# Reading an Antibody Interface with a Bacterial Cold-Shock Protein

The surface covered by this antibody Fv was a face of β-strands on a bacterial cold-shock protein, where exposed aromatic side chains lay between loops rich in lysine, glutamate and aspartate. All structures and binding outcomes described here were computational predictions, and none was measured.

Target sequence: MAERETGTVKWFSNEKGYGFIVAEERDEDLFVHYSEIDADGFKSLEENDRVEFSVGHTDKGPNAQEVRVIG

Starting design: VH: QVQLVQSGAEVKKPGASVKVSCKASGYTSTDFAINWMRQAPGQGLEWMGWITSYGGRTTYADKFQGRVTFTLDTSISTAYMELSRLRSDDTAVYYCARADSYGDIIQPFLEIWGQGTLVTVSS VL: DVVMTQSPLSLPVTLGQPASISCRSSQSFRYTGGISLLHWYLQKPGQSPQLLIYLTSLRDSGVPDRFSGSGSGTDFTLKISRVEAEDVGVYYCMQLLDSSGTFGQGTKLEIK

This is the structural model for those sequences.
Amino acid sequence: MAERETGTVKWFSNEKGYGFIVAEERDEDLFVHYSEIDADGFKSLEENDRVEFSVGHTDKGPNAQEVRVIG
Amino acid sequence: QVQLVQSGAEVKKPGASVKVSCKASGYTSTDFAINWMRQAPGQGLEWMGWITSYGGRTTYADKFQGRVTFTLDTSISTAYMELSRLRSDDTAVYYCARADSYGDIIQPFLEIWGQGTLVTVSS
Amino acid sequence: DVVMTQSPLSLPVTLGQPASISCRSSQSFRYTGGISLLHWYLQKPGQSPQLLIYLTSLRDSGVPDRFSGSGSGTDFTLKISRVEAEDVGVYYCMQLLDSSGTFGQGTKLEIK
């Protein structure tokens, strides 16, 4: 069962479809791919958006999953 | 919390080689790229290239191609830069710096820098 | 070959006054996702460089909001709204691409 964490979007490229999140509980930034954005309509993020997410693990490292803007 | 600590100053003669180490302290669970720069006395910064933890790939600035080698020993969290056939104009402070990455996707800016290593090349 | 040209190279400023540093690329910057890959570093006396602004306009953690970056294409600007004594040092603009990295020559900011 994945716990939800919070953080702030550091930067996100709408053209490339990825970016990084500063997680409140982690020392390292977390990768986010647009496919993990949990939103109706356009899947994008803006710098400084406050988000909640769960952390997944891939062969490339940890990433933010099921990302939802909360502020 | 991640810090980069570099090896101490070195004095070398022309024609020799130097190997500078850059050790990461603190825990990290993400991949990264270690960039190398140098700064001659009273001069600006010069980018030398990078090495990635994912795949161990290297890129060298054209000026240094054939003279510089980057290596990474992940078991001790240490990157190395070796510069060969030293000349007096290689006298500089050498810096390592870290960019976080996710596989092949590397943050295009350098957040964490080592303290620098002075390499002096003189006869 | 990309050349990054900073102006001015020497910038004496009275405490509390604004400062502005220009960085010009010899070629248009390549955007990644509409983002210009232009960054600013500050090297304080006797220290390693530190990241100040990344991706043209984003402040690194802990950087005061009196620092701002802007620009596009080939022309970029770093502004300090009110210079403080701790701002003394050499400012570098930088472009970092997959296969190349280029610093400007540096702008030395001093209190006059």
């Amino acid at each position: 069962m994945a716990e939800r964490e919070t953080g702030t979007v550091k930067w996100f490229s709408n053209e490339k479809g990825y970016g990084f999140i500063v997680a409140e509980e982690r020392d390292e930034d977390l990768f986010v791919h647009y496919s993990e954005i949990d939103a109706d309509g356009f899947k994008s993020l803006e710098e400084n958006d406050r988000v909640e997410f769960s952390v997944g693990h891939t062969d490339k490292g940890p990433n933010a999953q099921e990302v939802r803007v909360i502020g | 919390q991640v810090q980069l600590v570099q090896s101490g100053a070195e004095v070398k003669k022309p024609g020799a080689s130097v190997k500078v180490s850059c050790k990461a302290s603190g825990y990290t669970s993400t991949d990264f790229a270690i960039n190398w720069m140098r700064q001659a006395p009273g001069q600006g910064l010069e980018w030398m290239g990078w090495i990635t933890s994912y795949g161990g790939r290297t890129t060298y600035a054209d000026k240094f191609q054939g003279r510089v080698t980057f290596t990474l020993d992940t078991s001790i969290s240490t990157a190395y830069m070796e510069l060969s056939r030293l000349r007096s104009d290689d006298t500089a402070v050498y810096y390592c710096a870290r960019a976080d990455s996710y596989g092949d996707i590397i943050q295009p800016f350098l957040e964490i820098w080592g303290q620098g290593t002075l390499v002096t090349v003189s006869s | 070959d990309v050349v990054m040209t900073q102006s001015p190279l020497s910038l004496p400023v009275t405490l509390g006054q604004p400062a502005s540093i220009s960085c010009r690329s010899s070629q248009s910057f390549r955007y990644t996702g509409g983002i210009s890959l232009l960054h600013w570093y500050l090297q304080k006396p006797g220290q390693s460089p530190q990241l100040l602004i990344y991706l043209t306009s984003l402040r690194d953690s802990g950087v005061p909001d009196r620092f701002s970056g802007s620009g596009s294409g080939t022309d970029f600007t770093l502004k300090i709204s009110r210079v403080e004594a701790e701002d003394v040092g050499v400012y570098y603009c930088m472009q970092l691409l997959d296969s190349s990295g280029t610093f400007g020559q540096g702008t030395k900011l001093e209190i006059k």

Binder residues are marked VH or VL and numbered sequentially along each chain; residues without a chain label belong to the target. Each trial applied two substitutions to the running best, which at first was the starting design.

## CDR-H3 and the VL loops around the aromatic face

Trial 1 changed VH tyrosine 102 to phenylalanine and VL leucine 58 to tyrosine. In CDR-H3, VH Tyr102 lay against target Phe20, Phe31, Lys60, Gly61 and Asn63 and hydrogen-bonded to Thr58, while VL Leu58 in CDR-L2 touched Glu47. The modelled interface deteriorated sharply, and the binder could not be placed reliably. Loss of the hydroxyl bond to Thr58 may have been responsible, as may the extra bulk beside Glu47.

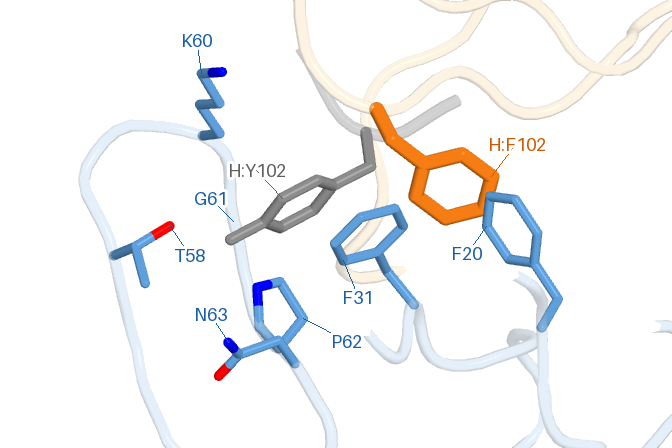
VH tyrosine 102 to phenylalanine is overlaid near target Phe20, Phe31 and Thr58, with the old side chain gray, the new one orange and target residues blue. These views use one predicted model apiece and draw its polar contacts as dashes; the text counts only contacts that most of the models share.

Trial 2 took VH glycine 103 to threonine and, in CDR-L1, VL glycine 34 to valine. The glycines only grazed target Lys60 and Glu15, respectively. A large deterioration of the modelled interface followed, leaving no dependable pose. Glycine permits tight turns and close approaches that β-branched residues resist, so either loop may have lost its fit.

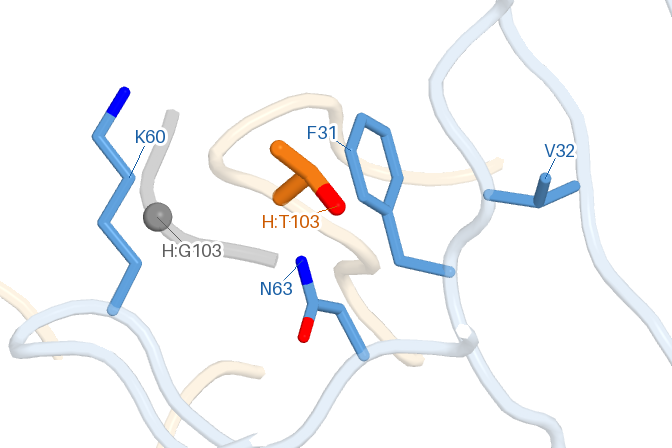
VH glycine 103 to threonine is overlaid near target Phe31, Lys60 and Asn63.

Trial 3 combined VH tyrosine 27 to isoleucine with VL leucine 55 to tyrosine. VH Tyr27 in CDR-H1 had no lasting contact with the target, whereas VL Leu55 in CDR-L2 rested on Trp11. The modelled interface deteriorated greatly, and its new contacts were uncertain. A ring may have been too large beside Trp11, or VH Tyr27 may have supported its own loop.

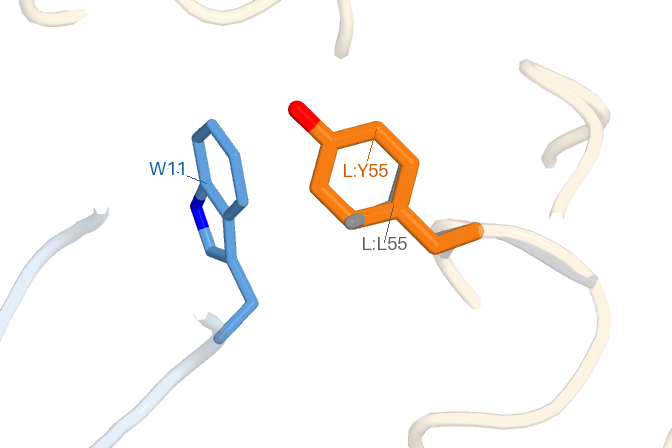
VL leucine 55 to tyrosine is overlaid beside target Trp11.

In trial 4, the substitutions were VL glycine 33 to asparagine and VL leucine 58 to methionine. The glycine, in CDR-L1, brushed target Ser13, Glu15 and Lys16, and the leucine met Glu47. The modelled interface deteriorated. With no trustworthy pose, the contacts could not explain the result.

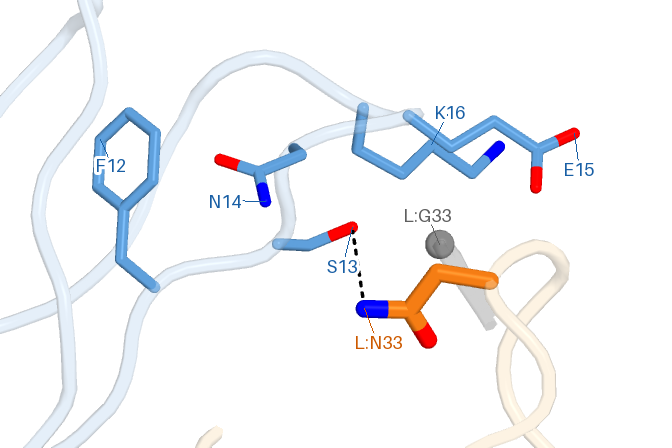
VL glycine 33 to asparagine is shown along target Phe12 through Lys16.

Trial 5 changed VL glycine 33 to lysine, at the edge of the same target loop, and VL leucine 55 to tryptophan, at the contact with Trp11. Here the modelled interface deteriorated severely, with no settled placement. Both aromatic replacements of VL Leu55 had now fared poorly, suggesting limited room, although a lysine near target Lys16 could also have been repelled.

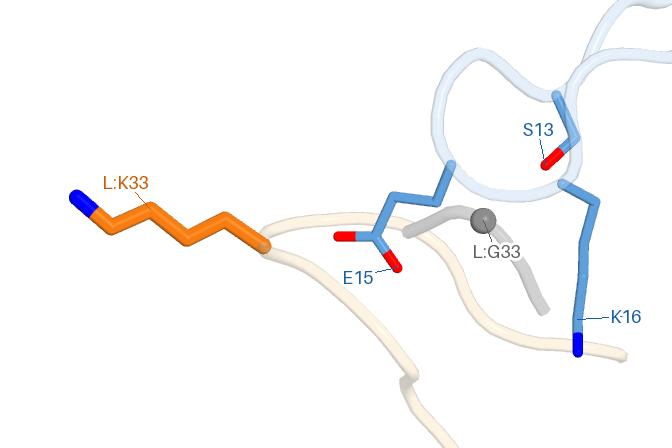
VL glycine 33 to lysine is overlaid near target Ser13, Glu15 and Lys16.

## The target's Lys60 loop and neighbouring strands

Trial 6 paired VH aspartate 31 to tyrosine with VL glycine 33 to asparagine. VH Asp31 in CDR-H1 scarcely reached target Lys60, and VL Gly33 skimmed Ser13, Glu15 and Lys16. The modelled interface improved, and this variant became the running best.

VH Tyr31 lay against Lys60, Gly61 and Pro62, and the VL Asn33 backbone hydrogen-bonded to Glu15, although VH Ser29 and VH Thr30 lost backbone bonds to Glu28. A broad ring probably covered the Lys60 loop better than a short carboxylate. The same asparagine had appeared in trial 4, so the accompanying substitution evidently mattered.

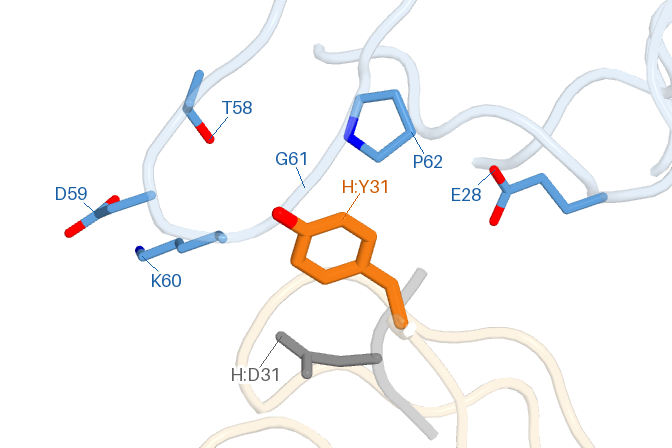
VH aspartate 31 to tyrosine is shown with target Lys60, Gly61 and Pro62.

Trial 7 changed VH glycine 103 to isoleucine and VL asparagine 33 to histidine. The glycine now shared a backbone-to-backbone hydrogen bond with target Lys60, and the asparagine's backbone bonded to Glu15. The modelled interface deteriorated steeply, and no reliable pose emerged. A side chain at VH 103 plausibly obstructed the close backbone approach, though the histidine may have contributed.

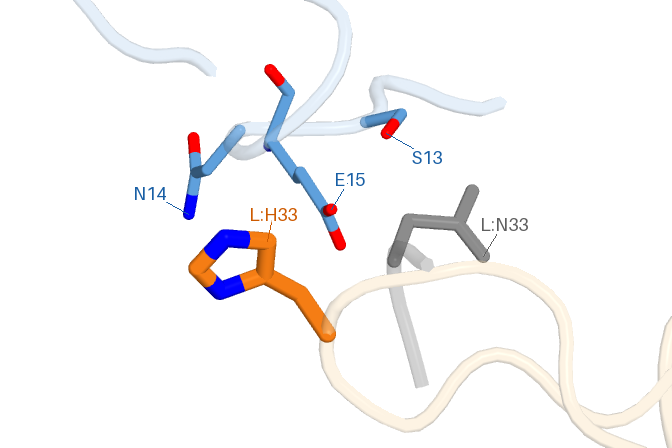
VL asparagine 33 to histidine is shown beside target Ser13, Asn14 and Glu15.

Trial 8 stayed within CDR-H3, taking VH tyrosine 102 to phenylalanine and VH glutamine 107 to isoleucine. The tyrosine bridged target Phe20, Phe31 and the Lys60 loop and bonded to Thr58. The glutamine touched Phe20 and hydrogen-bonded to Trp11 and Asp29. The modelled interface deteriorated by a wide margin.

VH Phe102 kept most of the packing but lost Phe20 and the Thr58 bond. VH Ile107 kept only Phe20, which VH Ile105 no longer touched. Even this aromatic surface seemed to need well-placed polar groups alongside hydrophobic contact.

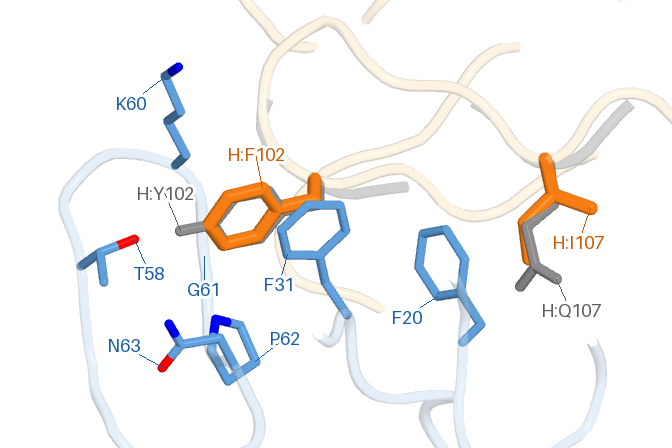
VH tyrosine 102 to phenylalanine and VH glutamine 107 to isoleucine are shown with target Phe20, Phe31 and Thr58.

Trial 9 changed VH glutamine 107 to phenylalanine and VH phenylalanine 109 to glutamate. The glutamine bonded to target Trp11 and Asp29, and VH Phe109 leaned on Lys10 and Trp11. The modelled interface deteriorated heavily, without a credible pose. Glutamate could in principle pair with Lys10, but the variant gave up both a ring against Trp11 and a hydrogen-bonding amide, and either loss may have been costly.

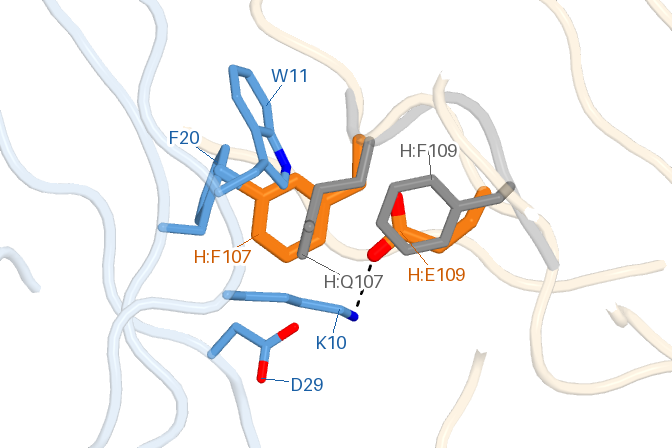
VH glutamine 107 to phenylalanine and VH phenylalanine 109 to glutamate appear with target Lys10, Trp11, Phe20 and Asp29.

Trial 10 took VH tyrosine 31 to threonine and VH tyrosine 102 to histidine. Both rings touched target Lys60, Gly61 and Pro62, with VH Tyr102 also reaching Thr58 and the strands. The modelled interface deteriorated.

VH Thr31 only brushed the loop. VH His102 retained Phe20, Phe31, Lys60 and Gly61 and bonded to the Pro62 backbone instead of Thr58. Reduced coverage by the smaller side chains probably outweighed new bonds from VH Ser29 and VH Arg98 to Glu28.

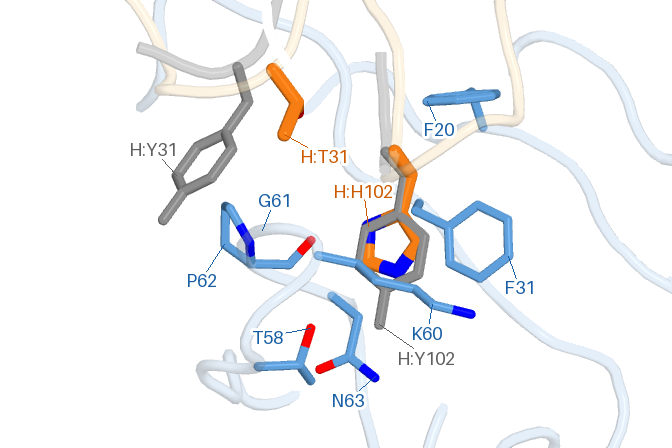
VH tyrosine 102 to histidine and VH tyrosine 31 to threonine appear with target Phe20, Phe31, Lys60 and Pro62.

## The acidic loops at the rim

Trial 11 combined VH serine 29 to lysine with VH glutamate 111 to histidine. The serine, in CDR-H1, touched and hydrogen-bonded to target Glu28. The glutamate, in CDR-H3, formed a salt bridge with Lys10 but also sat near the like-charged Asp29. The modelled interface improved, and both substitutions entered the running best.

VH Lys29 rested against Glu28 without a salt bridge, VH His111 had no steady target contact, and contacts with Gly61 and the Asp29 backbone were lost elsewhere. Direct contacts therefore did not explain the gain. A less negative binder may have better suited the acidic stretch from Asp27 to Asp29.

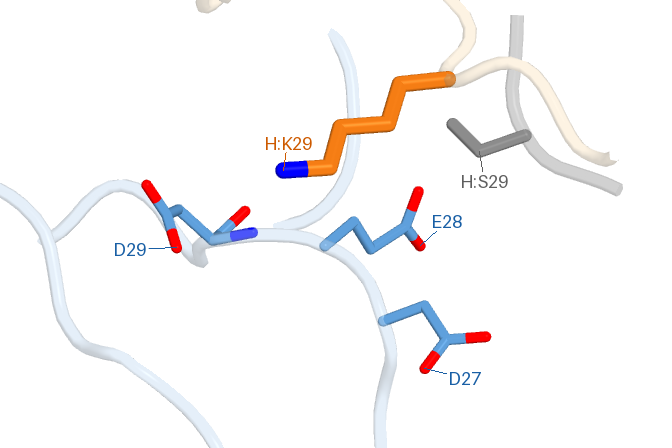
VH serine 29 to lysine is shown beside target Asp27, Glu28 and Asp29.

Trial 12 changed VL asparagine 33 to glycine and VL leucine 58 to tyrosine. By now the asparagine bonded to the target's Phe12 backbone and touched Ser13 and Asn14, while the leucine still met Glu47. This pair made the modelled interface deteriorate. VL Gly33 merely grazed Glu15, and VL Tyr58 found no partner beyond Glu47, so the larger ring apparently did not compensate for the missing amide.

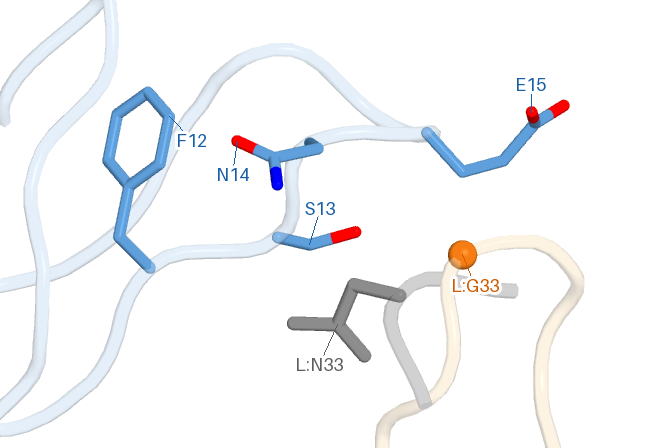
VL asparagine 33 to glycine is shown along target Phe12 through Glu15.

In trial 13, the substitutions were VH lysine 29 to phenylalanine and VH glutamine 107 to isoleucine. The lysine touched target Glu28, and the glutamine hydrogen-bonded to Lys10, Trp11 and Asp29 while lying against Trp11 and Phe20. The modelled interface deteriorated drastically, leaving the pose unresolved. As in trials 8 and 9, a nonpolar residue at VH 107 could not supply the amide's bonds, a likely cause, though never tested alone.

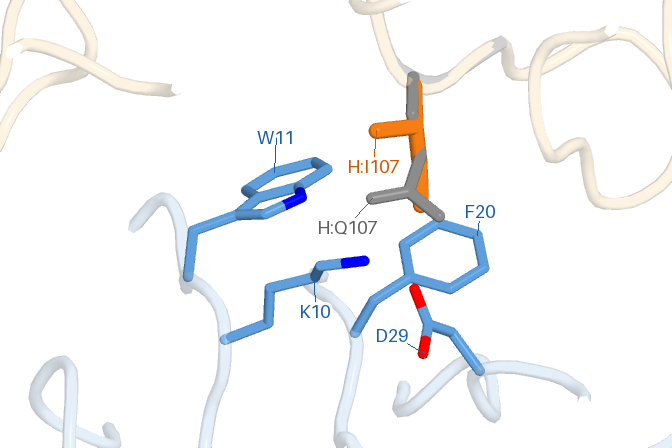
VH glutamine 107 to isoleucine is shown among target Lys10, Trp11, Phe20 and Asp29.

Trial 14 took VL asparagine 33 to threonine and, in the framework, VL tyrosine 54 to glutamine. The asparagine engaged target Phe12 through Asn14, and the tyrosine lay along Lys10. The result was a deterioration of the modelled interface. VL Thr33 hardly reached Phe12 and Asn14, VL Gln54 hydrogen-bonded to Lys10, and VL Leu58 lost Glu47. Threonine may have been too short, and a flexible amide may have been a poor exchange for ring packing.

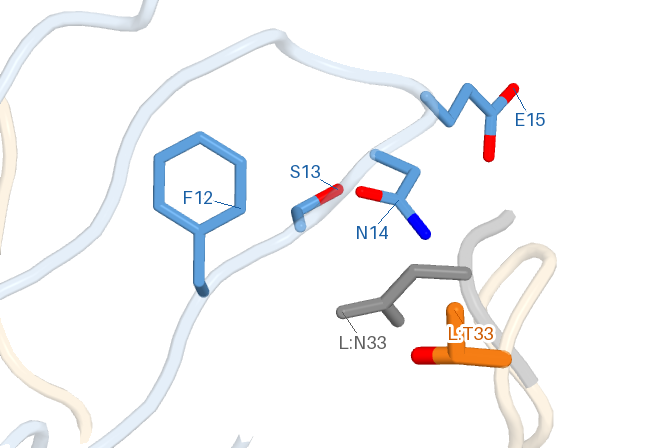
VL asparagine 33 to threonine is shown beside target Phe12, Ser13 and Asn14.

Trial 15 returned VH tyrosine 31 to aspartate and VL asparagine 33 to glycine. The tyrosine touched target Lys60 and bonded to the Asp59 backbone, while the asparagine bonded to that of Phe12. The modelled interface deteriorated sharply.

VH Asp31 only grazed Lys60, and VL Gly33 made a backbone bond to Glu15. Bonds to Glu28 were gained, but VH Tyr102 lost Pro62 and VH Gly103 lost its bond to Lys60. This suggested that the pair from trial 6 also helped seat CDR-H3.

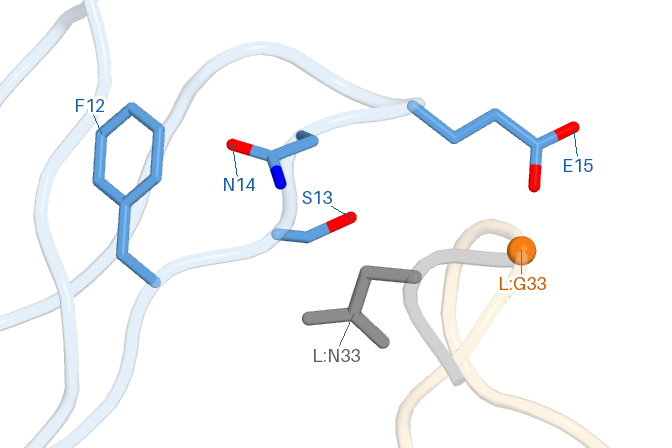
VL asparagine 33 to glycine appears with target Phe12, Ser13, Asn14 and Glu15.

Trial 16 changed VH lysine 29 to serine and VL isoleucine 35 to lysine. VH Lys29 lay against target Glu28, and VL Ile35 in CDR-L1 made only glancing contact with Phe12. The modelled interface improved, making this the running best.

VH Ser29 bonded to Glu28 through both backbone and side chain, whereas VL Lys35 had no persistent partner. VH Gln1, VH Val2 and VH Tyr31 gained contacts with Asp27, Glu28 and Gly61, respectively. The small serine may have let VH settle closer while the new lysine preserved the net charge. It also raised the possibility that trial 11 had owed more to VH His111 than to VH Lys29.

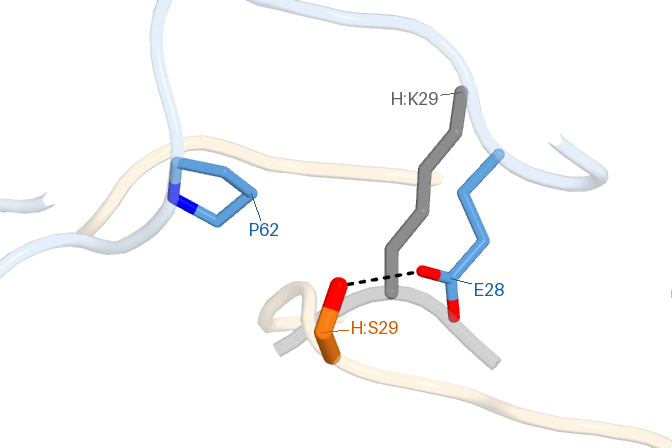
VH lysine 29 to serine is overlaid near target Glu28 and Pro62.

## The CDR-H3 core and the CDR-L1 edge

Trial 17 paired VH tyrosine 102 to glutamine with VH phenylalanine 109 to tyrosine. VH Tyr102 still joined target Phe20 and Phe31 to Thr58 and the Lys60 loop, and VH Phe109 touched Lys10 and Trp11. The modelled interface deteriorated greatly, and no placement was convincing. Glutamine probably could not replace the ring's broad surface, and the added hydroxyl at VH 109 may have lacked room.

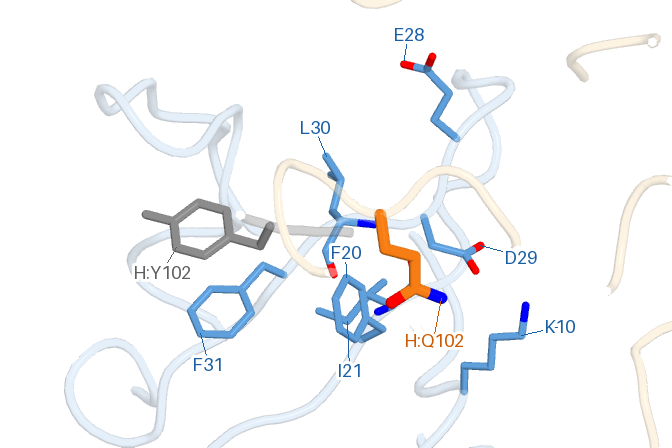
VH tyrosine 102 to glutamine is overlaid with target Phe20, Asp29 and Phe31.

Trial 18 changed VH glycine 103 to serine and VL arginine 30 to glycine. The glycine held its backbone bond to target Lys60, and the arginine formed a salt bridge with Glu15. A severe deterioration of the modelled interface left no reliable contacts to inspect. Even a small side chain may have disturbed VH 103, but removing the salt bridge was also a plausible cause.

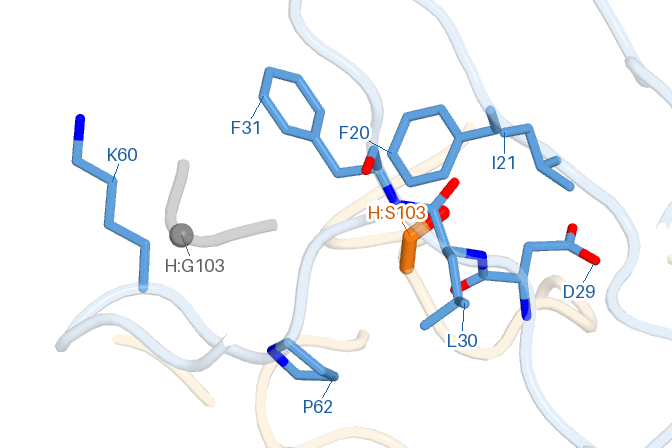
VH glycine 103 to serine is overlaid with target Phe31, Lys60 and Pro62.

## The whole interface

The best design overall came from trial 16, and its confidently modelled interface was greatly improved over the start. It carried VH Tyr31, VH His111, VL Asn33 and VL Lys35, with the original VH Ser29 restored.

Final design: VH: QVQLVQSGAEVKKPGASVKVSCKASGYTSTYFAINWMRQAPGQGLEWMGWITSYGGRTTYADKFQGRVTFTLDTSISTAYMELSRLRSDDTAVYYCARADSYGDIIQPFLHIWGQGTLVTVSS VL: DVVMTQSPLSLPVTLGQPASISCRSSQSFRYTNGKSLLHWYLQKPGQSPQLLIYLTSLRDSGVPDRFSGSGSGTDFTLKISRVEAEDVGVYYCMQLLDSSGTFGQGTKLEIK

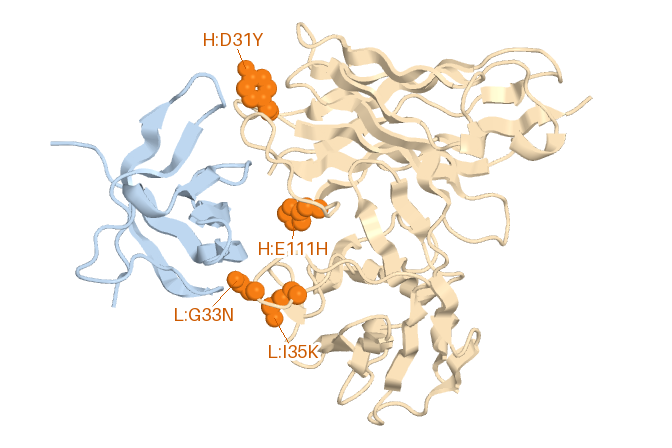
The final complex shows the target in pale blue and the binder in pale orange, with side chains that differ from the start as orange spheres.

Because substitutions came in pairs, each positional preference remained an inference. At the centre, the predictions favored packing combined with hydrogen bonds: tyrosine at VH 102 between the target's phenylalanines and Thr58, glycine at VH 103 against the Lys60 backbone, and glutamine at VH 107 reaching Trp11 and Asp29. Hydrophobic VH Ile105, VH Phe109 and VL Leu55 completed the cover over the aromatic face.

Around the rim, they favored tyrosine at VH 31 on the Lys60 loop, a small hydrogen-bonding residue at VH 29, and no negative charge at VH 111. On the VL side, they favored asparagine at 33 along the target backbone, arginine at 30 facing Glu15, tyrosine at 54 on Lys10 and leucine at 58 beside Glu47. The changes to avoid, as predicted, were adding a side chain at VH 103, stripping the polar group from VH 102 or VH 107, removing interface rings, and enlarging the CDR-L2 leucines to aromatics.